Q: The target is a bacterial DUF2283 domain-containing protein: MRISYDSGVDALYIRLLDGEYQCRTLRLTDEISLNIGPGEELVGIEVLDAKAVFGKTVIAERGGRGAAAVELAHQIVADARRNNL
The starting nanobody, numbered sequentially along its chain, is: QVQLVESGGGLVQAGGSLRLSCAASGSIDNFYAMGWYRQAPGKQRELVAAILSSGALIYADSVKGRFTLSRDNAKNTVYLQMNSLKPEDTAVYYCNVLTTKLYWGQGTQVTVSS

The predicted pose of the binder on its target:
Amino acid sequence: MRISYDSGVDALYIRLLDGEYQCRTLRLTDEISLNIGPGEELVGIEVLDAKAVFGKTVIAERGGRGAAAVELAHQIVADARRNNL
Amino acid sequence: QVQLVESGGGLVQAGGSLRLSCAASGSIDNFYAMGWYRQAPGKQRELVAAILSSGALIYADSVKGRFTLSRDNAKNTVYLQMNSLKPEDTAVYYCNVLTTKLYWGQGTQVTVSS
Repeated sequence: MRISYDSGVDALYIRLLDGEYQCRTLRLTDEISLNIGPGEELVGIEVLDAKAVFGKTVIAERGGRGAAAVELAHQIVADARRNNL
Repeated sequence: QVQLVESGGGLVQAGGSLRLSCAASGSIDNFYAMGWYRQAPGKQRELVAAILSSGALIYADSVKGRFTLSRDNAKNTVYLQMNSLKPEDTAVYYCNVLTTKLYWGQGTQVTVSS
């Protein structure tokens, strides 16, 4: 699992699978998109407005959709650590 | 492997209601999200609603307040109650389950006539 951040556009990328994949993007929310490989693998997660999505104060002010996006990202990261460790 | 079977689609007049069901035939002990996407001809597939394993709900803005997603934990089944249907809701509706892989149903047609 690799995590990268692009400060120029405030975007976070969580890469779950190593290797080159021809991915398609599947939008879950305005902020969260899934990168899906040719075998329907979850290759990565794109998070836009990452400071807002992961910022405790901003997330609390934005309400439920931001909280759900953070919860999803945390759940996937925690699961990846548990199963790949 | 997980297989998903949708049901409940059909033809309905504008302002009407439909209830979609999606049943998983395999064991889904470790999922991130279950829900519905839709695709109209010539358009990209878009999220309609999703429920996380925690129970948190996500709705597209276009359906919020009209559609309700619920889950029967005992049966690994999700339901989409669609009220106040509009012609722009016309699409093929796909159930999906997100794990380390993404699983899709075959789709069910919803047609809303004016």

A: Every structure and outcome here is a computed view of the interface, and none is a laboratory measurement.

Q: Which better describes the predicted binding of I58Y/T99K: stronger than the starting design, or weaker?

A: Stronger. In CDR2, I58 lies against target L28, T29 and A68. Tyrosine gives up L28 but reaches R65, whose long side chain may suit an aromatic ring. K99 in CDR3 only grazes target L42, as threonine did. Elsewhere, binder Y32 gains target L72 and binder A33 gains target L28, while binder S54 loses its hydrogen bond to target E71. Neither replacement can take sole credit, and both enter the incumbent, the best design so far.

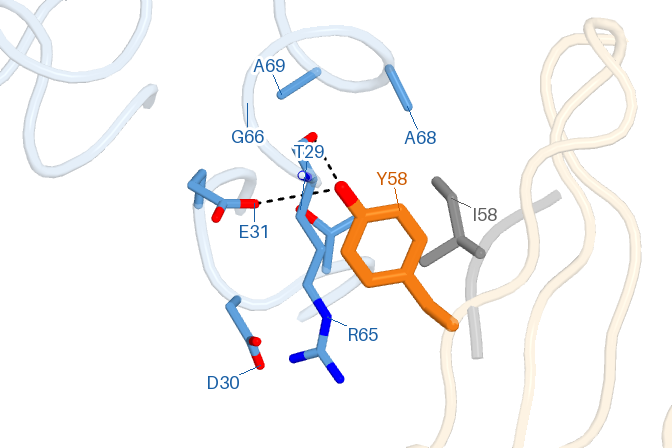
I58Y is shown near target T29, R65 and A68, with the old side chain gray, the new one orange and target residues blue. The close-ups each come from a single predicted structure, whose polar contacts are dashed; a bond that most other predictions lack is treated as absent in the text.

Q: Does predicted binding rise after Y58D/L102G?

A: No, it falls steeply, and no reliable binding arrangement emerges. The incumbent's Y58 covers target T29, R65 and A68, while its L102 in CDR3 contacts target I36 and forms a backbone hydrogen bond with E40. Aspartate and glycine probably remove too much nonpolar surface, and glycine may also loosen the backbone.

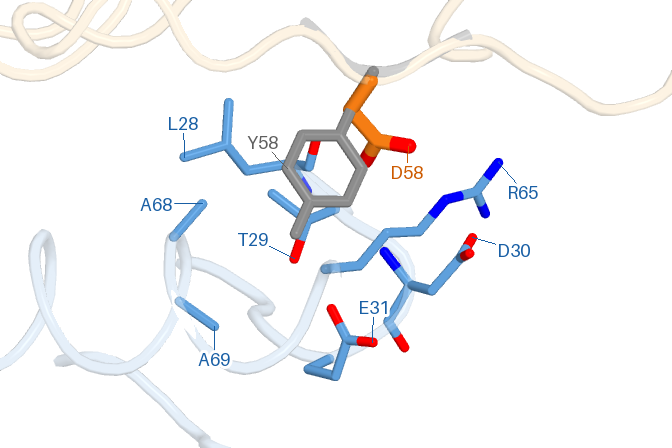
Y58D is laid onto the incumbent's pose near target T29, R65 and A68.

Q: Is L98M/L102R expected to keep, gain or lose binding?

A: It is likely to lose a great deal, and its placement on the target becomes uncertain. The two CDR3 leucines meet hydrophobic strand and loop residues, with L98 on target L34 and L42, and L102 on target I36. Methionine is more flexible than leucine, and arginine brings a charge to that greasy surface, so either could be responsible.

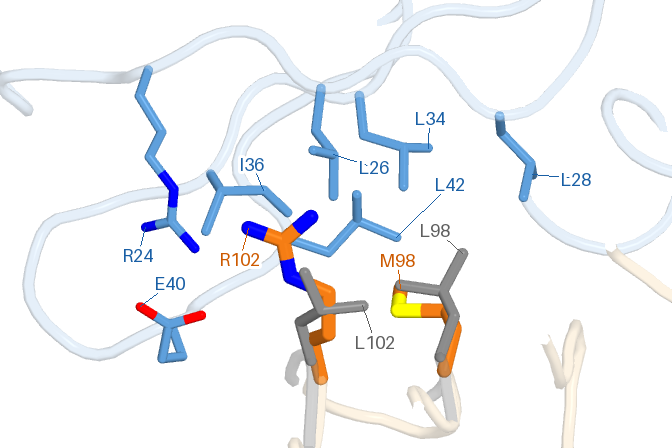
L98M/L102R is laid onto the incumbent's pose near target L34, I36, E40 and L42.

Q: Is S54R/L102R modelled as a stronger binder than the incumbent, or a weaker one?

A: A much weaker one, with no trustworthy pose. S54 in CDR2 only brushes target E71, while L102 rests on target I36. Arginines might seem good partners for target E71 and E40, but any attraction appears insufficient. The recurrence of L102R makes it a suspect, though S54R could also contribute.

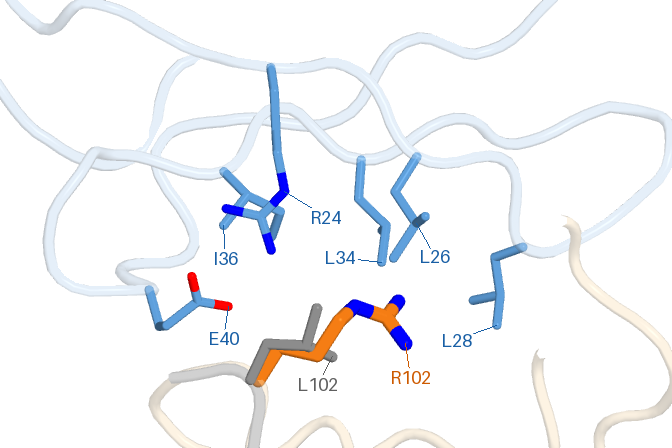
L102R is laid onto the incumbent's pose near target L26, I36 and E40.

Q: Does computed binding go up with L52W/L102R?

A: No, it drops sharply, and the complex cannot be placed reliably. L52 in CDR2 fits against A68 and L72 on the target's helix, where tryptophan may be too bulky. Because L102R again removes the leucine from target I36, the tryptophan's own effect remains unknown.

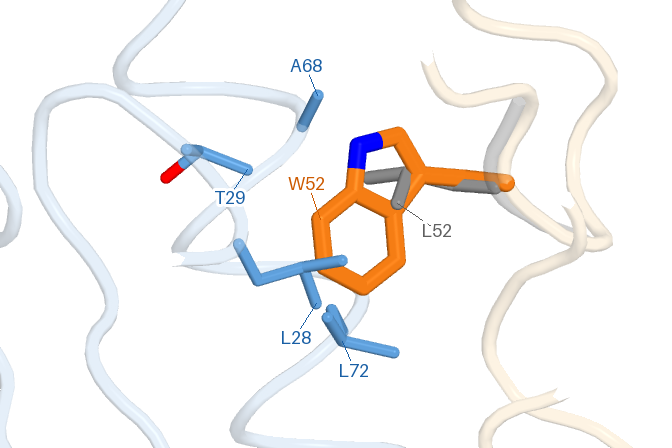
L52W is laid onto the incumbent's pose near target L28, A68 and L72.

Q: Should Y32E/S54G keep, gain or lose binding?

A: A large loss is predicted, with no dependable pose. Y32 in CDR1 spreads across target L42, L72, Q75, I76 and D79, and hydrogen bonds to D79. Glutamate removes the ring and would bring a negative charge close to that aspartate. This seems more damaging than losing the faint contact between S54 and target E71, but the effects are not separated.

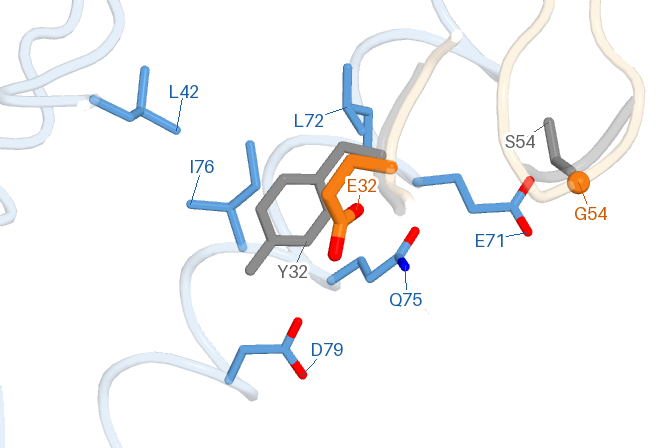
Y32E/S54G is laid onto the incumbent's pose near target E71, Q75, I76 and D79.

Q: Does A33M/Y58L make a stronger or a weaker predicted binder?

A: A stronger one. In CDR1, methionine keeps alanine's contact with target L28 and extends to L72, plausibly filling hydrophobic space between them. L58 sits more lightly than tyrosine on target T29, R65 and A68, and also skims L28 and A69. Binder S54 recovers its hydrogen bond to target E71 and binder L102 regains target L26, although binder Y32 leaves target L42. Both replacements join the incumbent.

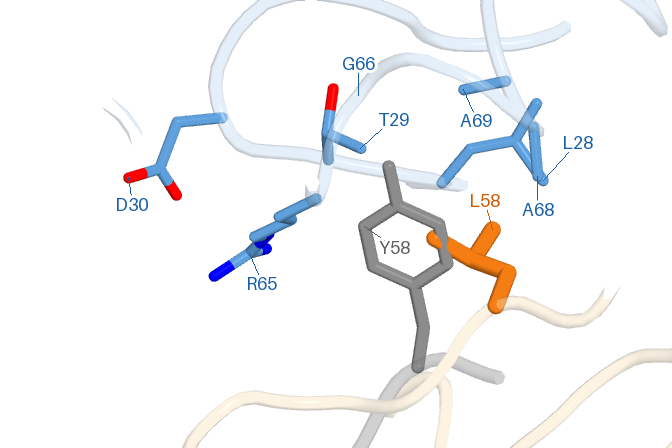
Y58L is shown near target L28, T29, R65, A68 and A69.

Q: Does L98N/K99N raise predicted binding?

A: No, it lowers it greatly, leaving no convincing arrangement. L98 nestles against target L34 and L42, whereas K99 hardly reaches L42. Asparagine is close to leucine in size, but its amide needs hydrogen bond partners that leucine side chains cannot offer. Position 98 is therefore the likelier cause.

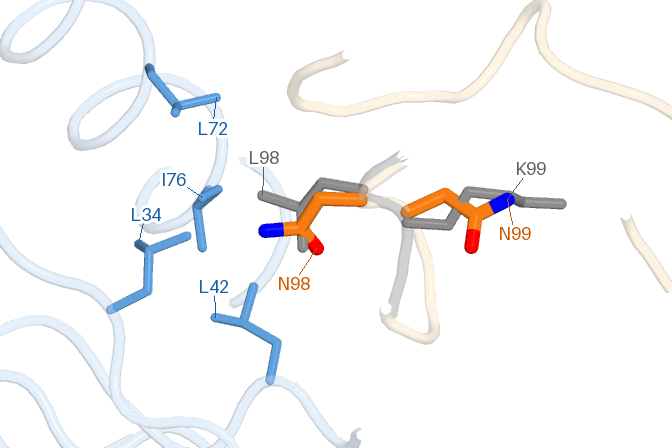
L98N/K99N is laid onto the incumbent's pose near target L34 and L42.

Q: What is expected of A56S/L102I: binding kept, gained or lost?

A: Binding is likely to be gained. A56 in CDR2 has only glancing contact with target A68 and E71, and serine adds a hydroxyl that hydrogen bonds to E71. I102 retains target I36 and the backbone bond to E40, trading contact with L26 for packing against E40. Binder L58 also settles onto target L28. The gain may come from adding a polar bond while keeping position 102 hydrophobic. Both replacements carry forward.

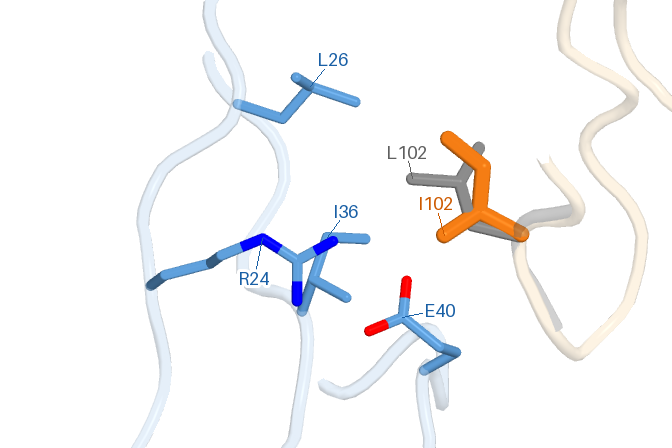
L102I is shown near target L26, I36 and E40.

Q: Is L58D/I102R predicted to be stronger or weaker than the incumbent?

A: Far weaker, and its pose is unresolved. L58 contacts target L28, R65 and A68, and I102 contacts target I36 and E40. The new charges would complement R65 and E40 on paper, but both sites seem to depend more on nonpolar packing.

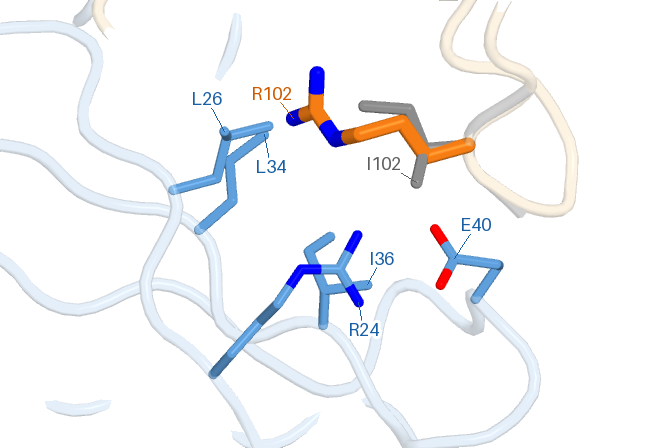
I102R is laid onto the incumbent's pose near target L26, I36 and E40.

Q: Does modelled binding rise with L98Y alone?

A: No, it falls a long way, and no credible pose remains. Here the loss belongs to a single replacement. Tyrosine is longer and more rigid than leucine and ends in a hydroxyl, so the space by target L34 and L42 probably needs a compact hydrophobic shape.

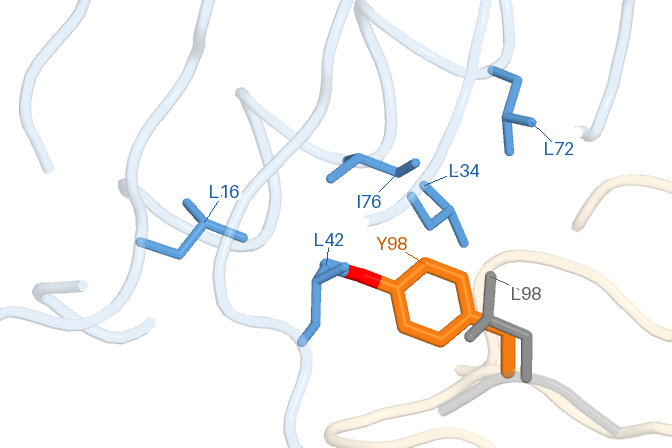
L98Y is shown near target L34, L42, L72 and I76.

Q: Is L58T likely to keep, gain or lose binding?

A: It is predicted to lose heavily. Leucine lies against target L28, R65 and A68, whereas threonine misses L28 and only brushes the others. The shorter, more polar side chain apparently covers too little of this surface.

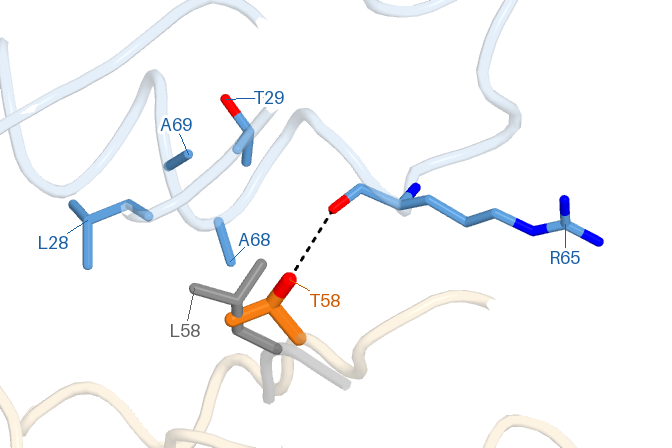
L58T is shown near target L28, R65 and A68.

Q: Which fits the prediction for Y59R, a stronger binder or a weaker one?

A: A stronger one. Both tyrosine and arginine at this CDR2 position make only marginal contact with target R65, and the binder's framework L47 loses contact with target L28. The contacts do not explain the improvement. R59 becomes part of the incumbent.

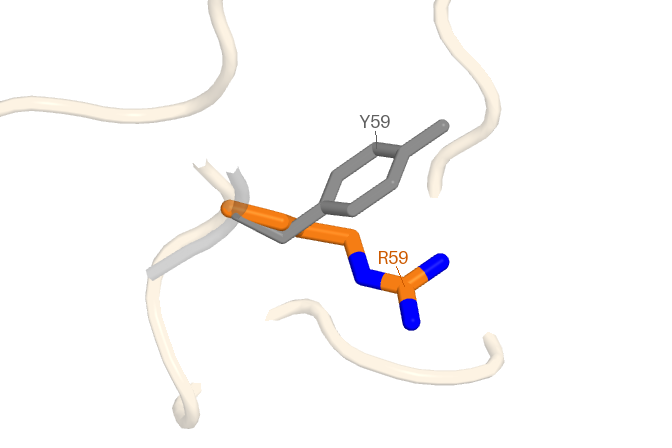
Y59R is shown with no target residue close enough to be drawn.

Q: Does predicted binding increase after Y32A/S53L?

A: No, it decreases greatly. Alanine retains only target I76, giving up tyrosine's contacts with L72, Q75 and D79, including the hydrogen bond. L53 in CDR2 merely grazes target Q75, as serine did. Binder L47 regains target L28, but binder L58 loses target A69 and framework W104 loses its hydrogen bond to target E40. The missing ring is the most plausible cause.

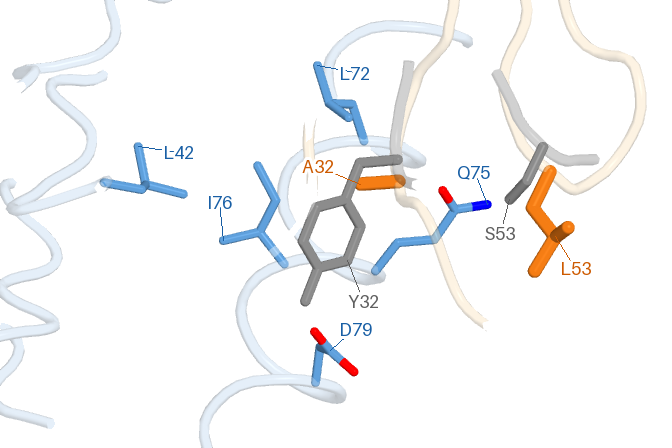
Y32A/S53L is shown near target L72, Q75, I76 and D79.

Q: Is Y32F/L58I expected to hold, gain or lose binding?

A: It is likely to lose binding, though less severely than the previous candidate. Phenylalanine preserves the packing against target L72, Q75, I76 and D79, but has no hydroxyl to bond with D79. I58 meets target R65, A68 and A69 just as leucine does, and binder L47 regains target L28. The lost hydrogen bond is the clearest explanation, although isoleucine's different branching may also matter.

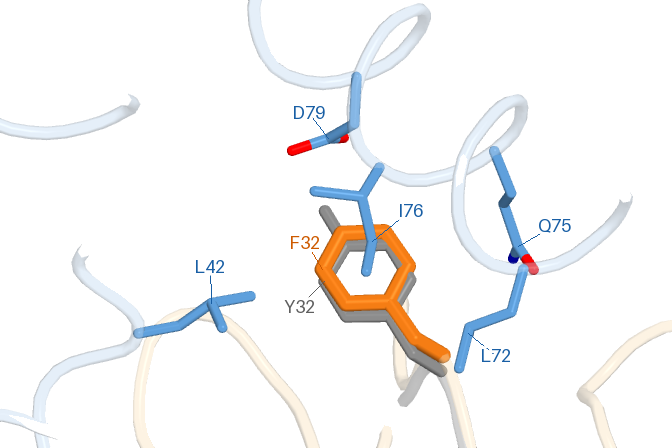
Y32F is shown near target L72, Q75, I76 and D79.

Q: Is S56H/L58W computed to bind more strongly than the incumbent, or more weakly?

A: Much more weakly. Histidine presses against target A68 and E71 but lacks serine's hydrogen bond to E71. Tryptophan keeps target R65 and A68 while losing A69, and framework Y37 loses its hydrogen bond to the backbone of target R27. Together, the larger rings may push the binder out of its close fit.

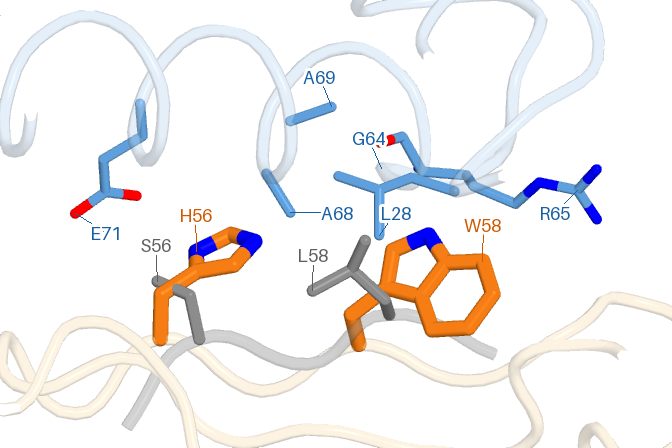
S56H/L58W is shown near target R65, A68, A69 and E71.

Q: Which design is best overall?

A: The incumbent completed by Y59R, which carries A33M/A56S/I58L/Y59R/T99K/L102I relative to the start. It is predicted to bind far better than the starting design, with a confidently modelled interface.

Its sequence is: QVQLVESGGGLVQAGGSLRLSCAASGSIDNFYMMGWYRQAPGKQRELVAAILSSGSLLRADSVKGRFTLSRDNAKNTVYLQMNSLKPEDTAVYYCNVLKTKIYWGQGTQVTVSS

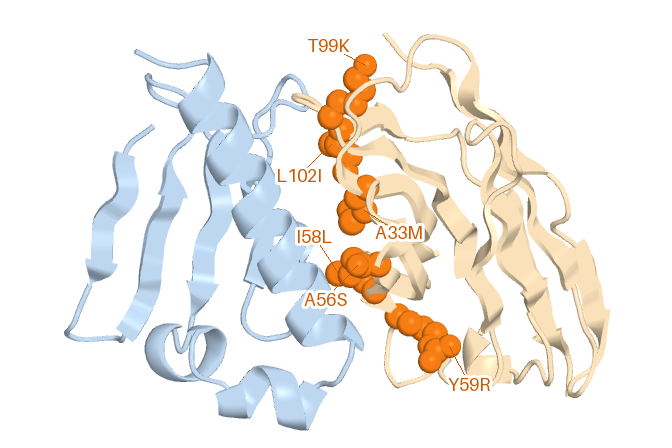
The final complex shows the target in pale blue, the binder in pale orange and the side chains that differ from the start as orange spheres.

Q: What does this target want from a binder?

A: The predictions favor well-fitted hydrophobic side chains supported by hydrogen bonds. Along the target's helix, they favor tyrosine at binder position 32, with its ring against L72, Q75 and I76 and its hydroxyl bonded to D79. Binder leucines 52 and 58 cover the area around target A68, small hydroxyls at binder 54 and 56 bond to target E71, and binder M33 meets target L28.

On the target's strands and loops, they favor leucine at binder 98 against L34 and L42, and isoleucine or leucine at binder 102 against I36. Binder T100 and I102 make backbone bonds to target L42 and E40, while framework Y37 and W104 flank target L26 and bond to R27 and E40, respectively. Arginine at binder 59 is also favored, for no evident structural reason.

The clearest things to avoid in the binder are tyrosine at 98 and threonine at 58, each predicted to be very costly on its own. Paired replacements also argue against giving up Y32, putting charges at 58 or 102, using glycine at 102 or asparagine at 98, and crowding 56 and 58 with large rings at once.